# Nanobody mutations at the surface of a YCII-related protein

An aspartate, flanked by glycines in a loop, marked the binding site on the target, a YCII-related domain-containing protein from Pseudomonadota. The rest of the site took in strand residues, neighbouring loops and a helical face bearing tryptophan, isoleucine and arginine. All structures and binding effects described here were computed from models, not measured.

Target sequence: MNDYIILMLNDAPGGGDWDCYIAGLRQTGHFDGGSSIGDGVRLRKGDADQPAGLAVTGFLHVRAASIDDAKRYLAGNPDYEAGGSVEIRELPRG

Starting nanobody (VHH) sequence: QVQLQESGGGLVQAGSSLRLACAATGSVSSILRMGWYRQAPGKQRGMVAIIASSGSTYYADSVKGRFTISRDNAKNTVYLQMNSLKPEDTATYYCHALIQFDGELFTYAESYWGQGTQVTVSS

Modelled complex:
Amino acid sequence: MNDYIILMLNDAPGGGDWDCYIAGLRQTGHFDGGSSIGDGVRLRKGDADQPAGLAVTGFLHVRAASIDDAKRYLAGNPDYEAGGSVEIRELPRG
Amino acid sequence: QVQLQESGGGLVQAGSSLRLACAATGSVSSILRMGWYRQAPGKQRGMVAIIASSGSTYYADSVKGRFTISRDNAKNTVYLQMNSLKPEDTATYYCHALIQFDGELFTYAESYWGQGTQVTVSS
Repeated sequence: MNDYIILMLNDAPGGGDWDCYIAGLRQTGHFDGGSSIGDGVRLRKGDADQPAGLAVTGFLHVRAASIDDAKRYLAGNPDYEAGGSVEIRELPRG
Repeated sequence: QVQLQESGGGLVQAGSSLRLACAATGSVSSILRMGWYRQAPGKQRGMVAIIASSGSTYYADSVKGRFTISRDNAKNTVYLQMNSLKPEDTATYYCHALIQFDGELFTYAESYWGQGTQVTVSS
């Protein structure tokens, strides 16, 4: 099993049933948590602070056998089902 | 359980100013960001100006220097001051809020939209 992060991007129109979706993810036994993502700051030593941007609105941490298997977790995802963009990336273990 | 009420649109001549307001009501304790998108006929809806909970502001390149977003936290209201309006600013302007909700052991963000207000700029 590999670790993946699912990123909800800043283009979802809204709506859907997040509680139902998360309950389904928990039933898989392969959901390791998630959160909304708020504003932040970009820092570089010696530079003025910069805004972090608006690219992402939340994340989910899941386990799957492959990135293709991880795509199955998008079924019922409120942002994805409403037409929002979602990104899946591997979290390598090293 | 969140409602967004927009006001301030209208028909104006090029070079004029308008001020849009959007008030959020209901369960609005955790607004992550709030602001304005616009859509002209035949085009996709695009970001105009957003203010985040931190106070950071974000603007589309086409409105930088002309539009200013501000916030009144006590009223859960954002304002868009639109100066030096051009015919290409003609669009339906939609208020948007991204609001966090807490579940047990997780949180998520959900988008809310106003019904839109028309801004028409004549040459």

Residues are numbered sequentially along each chain, without an antibody numbering scheme. In the starting model, the binder's CDR2 met the target's Asp39 loop, CDR1 reached target Asn10 and Leu54, and CDR3 lay along the strand and helix. Each design was made from, and compared with, the best one so far, called the working design. All mutations were in the binder.

## The helical face and adjoining strand

The first design combined A52I and Y108N, and its predicted hold on the target was far looser. Binder Ala52 had rested against target Asp39, and binder Tyr108 against target Trp18. The variant could not be placed reliably. Isoleucine may have crowded the loop, or asparagine may have left the tryptophan uncovered, but the effects could not be separated.

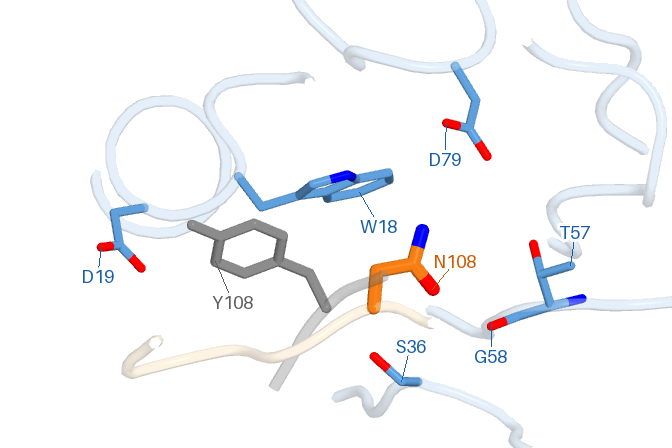
Y108N near target Trp18 and Asp19, with the old side chain gray, the new one orange and target residues blue. The close-ups each come from a single predicted structure, whose polar contacts are dashed; a bond that most other predictions lack is treated as absent in the text.

The interaction made by the T107E variant was predicted to lose much of its strength. In CDR3, Thr107 had hydrogen-bonded to target Ser35 and Ser36, and its main chain had paired with that of Ser36. No dependable model emerged with glutamate, whose long, charged side chain probably fitted poorly so close to the strand.

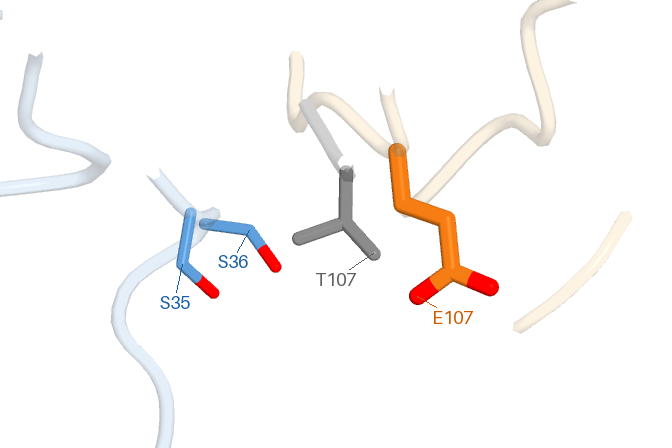
T107E beside target Ser35 and Ser36.

F106W greatly weakened predicted affinity. Binder Phe106 had lain against Ile22 of the target helix, whereas the tryptophan variant's position remained uncertain. The larger ring may have needed more room than this spot allowed.

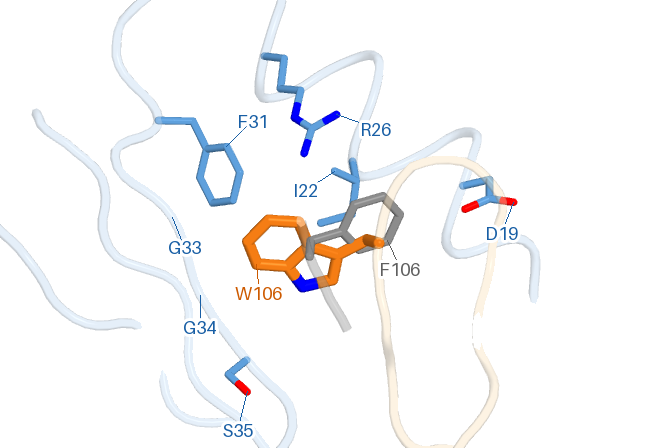
F106W with target Ile22, Arg26, Gly34 and Ser35.

With F106T, the modelled hold was tighter. Threonine kept the contact with target Ile22, settled against Gly34 and hydrogen-bonded to the backbone of Gly34 and Ser35. Binder Glu104 exchanged its main-chain hydrogen bond to target Arg26 for a salt bridge, while binder Arg33 lost its bond to the backbone of target Val56. A small side chain offering both a methyl and a hydroxyl apparently suited this junction of helix and strand better than either ring. The variant became the working design.

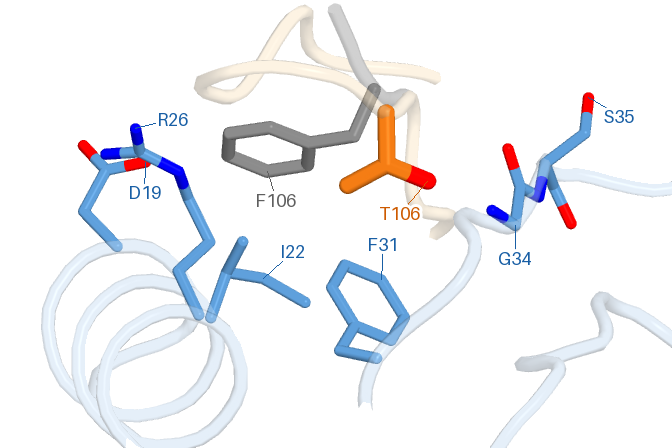
F106T with target Ile22, Gly34 and Ser35.

The design carrying D102S and T107I was predicted to interact far more weakly than the working design. Binder Asp102 had only grazed target Asp19, while binder Thr107 had been bonded to the strand serines. The pair gave no reliable complex. Isoleucine retains threonine's branching but lacks its hydroxyl, a plausible cause, although D102S may also have contributed.

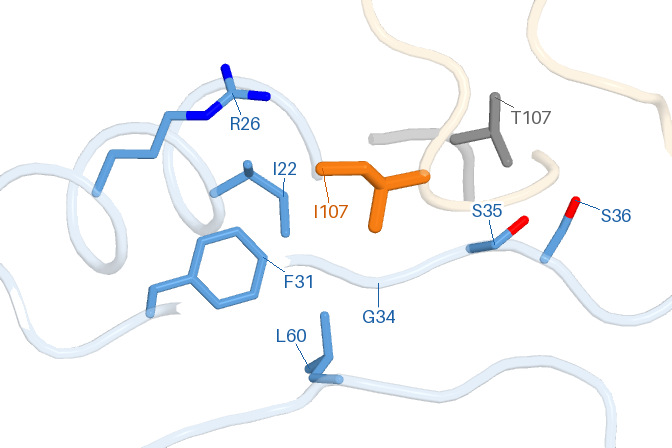
T107I near target Gly34, Ser35 and Ser36.

## The Asp39 loop and the glycine-rich edge

S54T left predicted affinity about as it was. Like the serine before it, threonine at this CDR2 position touched target Asp39 and hydrogen-bonded to it. The hydroxyl was preserved and the added methyl found no new partner, which could explain the lack of change. The working design kept serine.

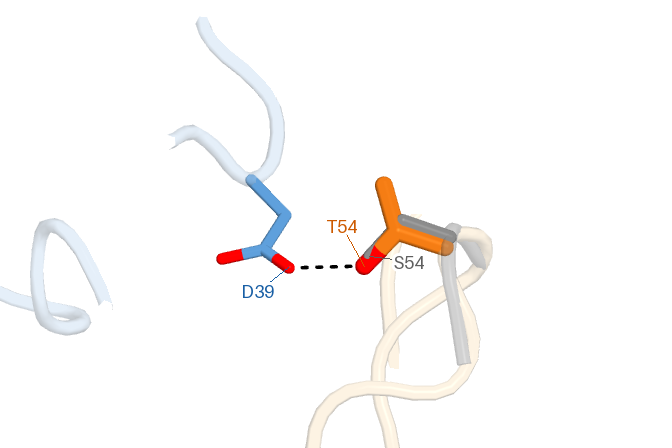
S54T beside target Asp39.

The effect of E110Q on the computed hold was a marked loosening. In the working design, Glu110 of CDR3 only brushed target Gly15, Gly16 and Trp18. The glutamine variant had no trustworthy placement, and such faint contacts did not explain so large a loss. Glutamate was retained.

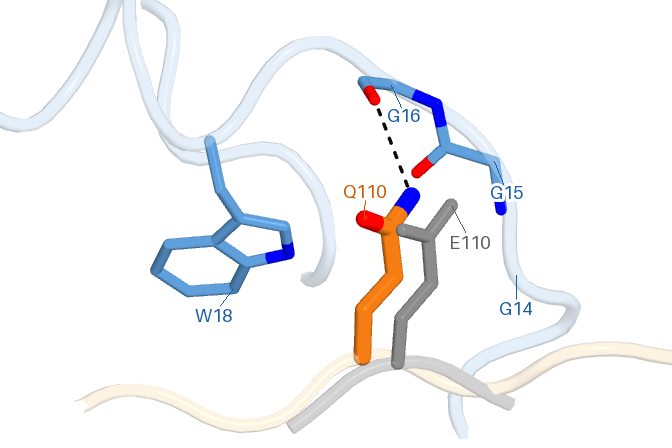
E110Q near target Gly14, Gly15, Gly16 and Trp18.

The Y58N variant lost considerable strength in the prediction. Binder Tyr58 had hydrogen-bonded to target Asp39 while lying across Pro51, Gly53 and Leu54. The binding arrangement with asparagine was unresolved. Although able to donate a hydrogen bond, asparagine was probably too short to reach the carboxylate and cover the neighbouring loop.

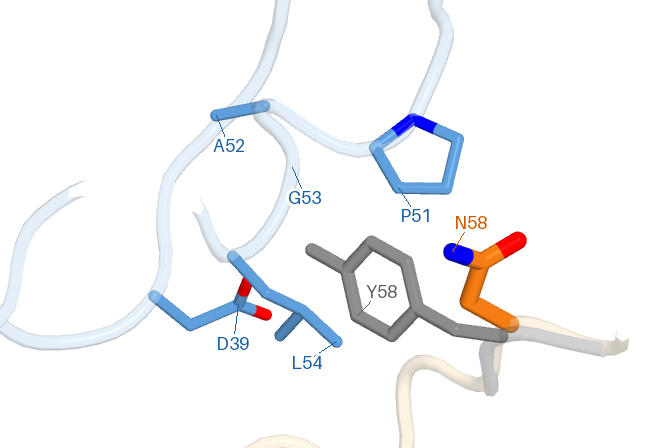
Y58N laid onto the earlier design's pose, with target Asp39, Pro51, Gly53 and Leu54.

Together, R33L and L105D sharply lowered expected affinity. Arg33 of CDR1 had hydrogen-bonded to target Asn10 and the backbone of Leu54, also resting on that leucine. Binder Leu105 had leaned on target Arg26. Leucine at 33 removed the polar groups, and aspartate at 105 replaced nonpolar surface with charge. With no credible model of the complex, neither could be singled out.

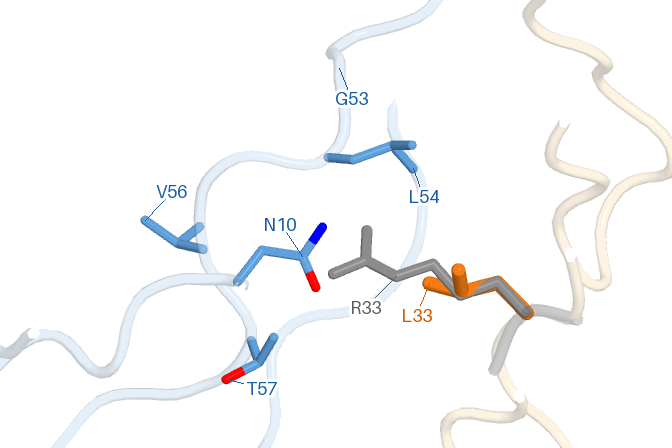
R33L laid onto the earlier design's pose, near target Asn10, Leu54 and Val56.

V28I with Y58F gave a much looser predicted hold. Binder position 28 made no lasting target contact as either valine or isoleucine. Binder Phe58 still lay on target Pro51 and Leu54, but the contact with Gly53 and the hydrogen bond to Asp39 were gone. Binder Ser56 also lost its bond to Asp39. This pointed to the missing tyrosine hydroxyl, although an indirect effect of V28I was not excluded.

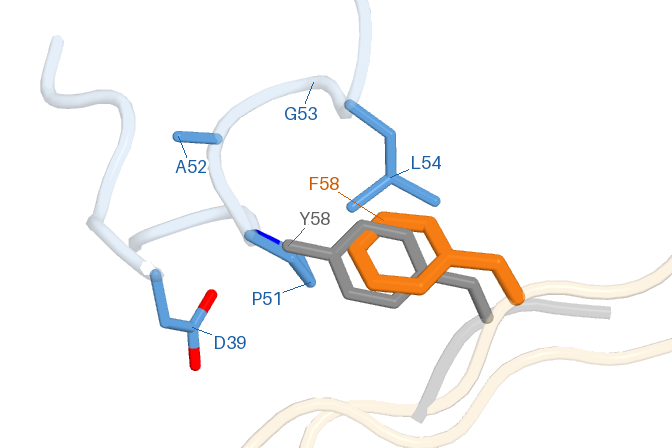
Y58F with target Asp39, Pro51, Gly53 and Leu54.

## Trp18, Arg26 and the CDR2 contact surface

The modelled interaction of the Y108R variant was far weaker than that of the working design. Binder Tyr108 had rested on target Trp18, and arginine yielded no convincing placement. Even with target Asp19 nearby, a flexible, positive side chain seemed a poor substitute for an aromatic ring.

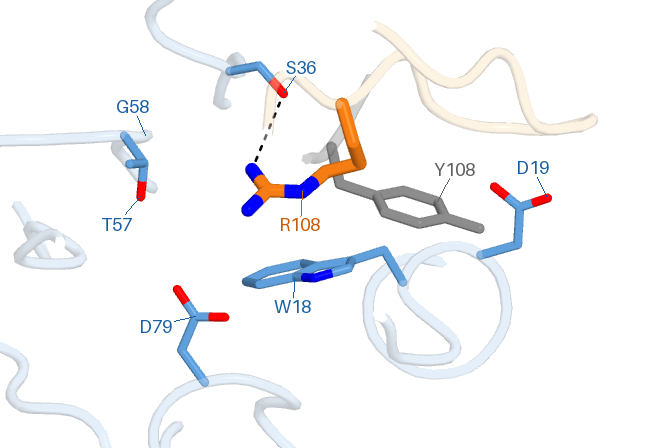
Y108R near target Trp18 and Asp19.

S56H combined with E110Q improved predicted affinity. Binder His56 kept the serine's hydrogen bond to target Asp39, added another to the backbone of Gly40, and laid its ring against Asp39 and Pro51. Binder Gln110 now bonded to the backbone of target Gly15 and touched Trp18. Because E110Q alone had fared badly on the same background, the histidine evidently made the difference, perhaps by securing CDR2. Whether glutamine helped in its presence was unknown, as S56H was not tested alone. Both mutations entered the working design.

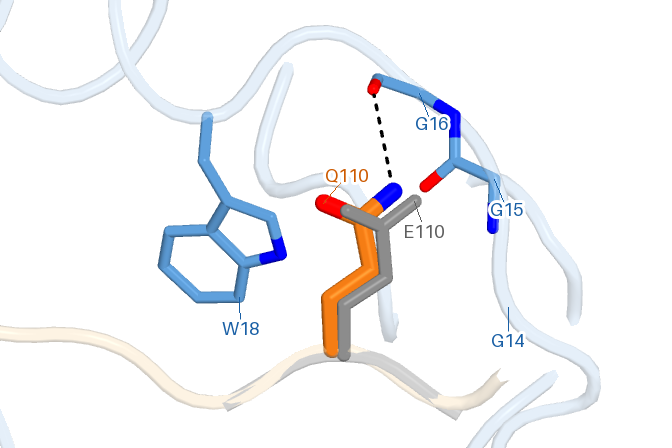
E110Q beside target Gly15, Gly16 and Trp18.

After E104R, the binder's computed hold was far looser. Binder Glu104 had lain against target Arg26 and formed a salt bridge with it. The variant could not be positioned with any certainty. Reversing the charge presumably turned an attraction into a repulsion.

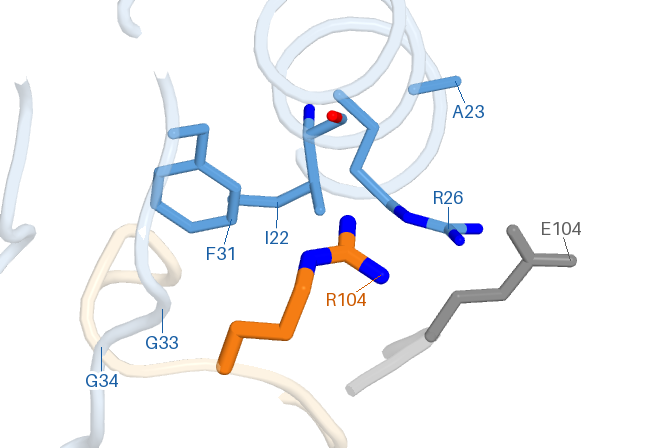
E104R laid onto the earlier design's pose, near target Ile22 and Arg26.

The variant with H56G and Y58F was predicted to lose a great deal of strength. Binder His56 and Tyr58 had both bonded to target Asp39 and covered Pro51, and they had reached the backbone of target Gly40 and Gly53, respectively. No settled arrangement was obtained. The mutations removed the hydrogen-bonding groups of both side chains, probably undermining the grip on the aspartate, though their separate shares were unknown.

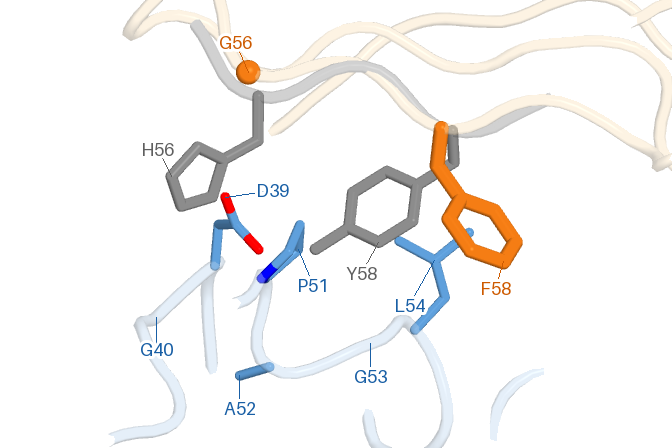
H56G and Y58F laid onto the earlier design's pose, with target Asp39, Gly40, Pro51 and Gly53.

R33H with S54T raised expected affinity. Binder His33 stayed against target Leu54 but gave up the arginine's hydrogen bonds to Asn10 and the Leu54 backbone. Binder Thr54 preserved the serine's contacts with target Asp39, and binder Ser111 gained a bond to the backbone of target Ala12. S54T had been neutral on an earlier background, hinting at a role for histidine without isolating it. The local contacts did not explain the gain, but they suggested that arginine's hydrogen bonds were dispensable. This became the working design.

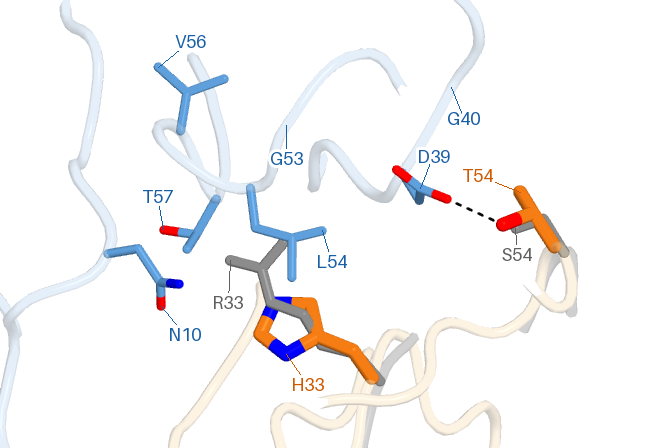
R33H and S54T with target Asn10, Asp39 and Leu54.

A52R with Y108K left the predicted hold far looser. Binder Ala52 had sat against target Asp39, while binder Tyr108 had rested on target Trp18 and by now also hydrogen-bonded to Asp19. Each mutation put a positive charge near an aspartate, yet no reliable complex resulted. Crowding at 52, loss of the ring at 108, or both may have outweighed any attraction.

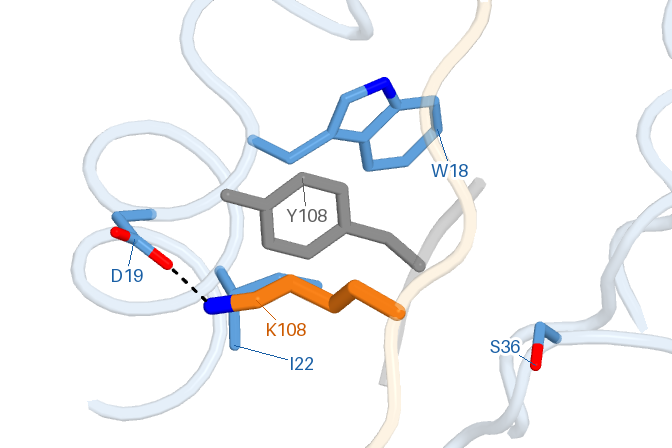
Y108K near target Trp18, Asp19 and Ile22.

## The assembled interface

The best design overall carried R33H, S54T, S56H, F106T and E110Q. Its interface was modelled with confidence, and it was predicted to bind far better than the starting nanobody.

Final sequence: QVQLQESGGGLVQAGSSLRLACAATGSVSSILHMGWYRQAPGKQRGMVAIIASTGHTYYADSVKGRFTISRDNAKNTVYLQMNSLKPEDTATYYCHALIQFDGELTTYAQSYWGQGTQVTVSS

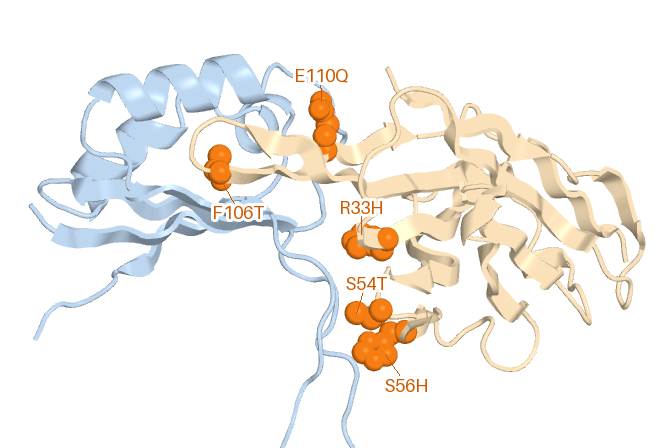
The final complex, with the target pale blue, the binder pale orange and side chains that differ from the start shown as orange spheres.

Around target Asp39, the predictions favored hydrogen-bond donors in CDR2: serine or threonine at binder position 54, histidine at 56 and tyrosine at 58, with the rings also covering target Pro51. Alanine remained at 52, where larger residues appeared only in poorly performing pairs. Histidine at binder position 33 was accommodated against target Leu54.

Along the target's Gly34 to Ser36 strand, the predictions favored compact, hydroxyl-bearing threonines at binder positions 106 and 107. On the helix, they favored an acidic residue at 104 facing target Arg26, and tyrosine at 108 against target Trp18 and Asp19. Glutamine at 110 was favorable only in designs that also had histidine at 56.

The changes they disfavored were a bulky ring at 106, a positive charge at 104, and replacement of binder Tyr58, Thr107 or Tyr108, although several of those replacements were tested only in pairs. A nearby opposite charge did not make up for the loss of a well-fitted side chain.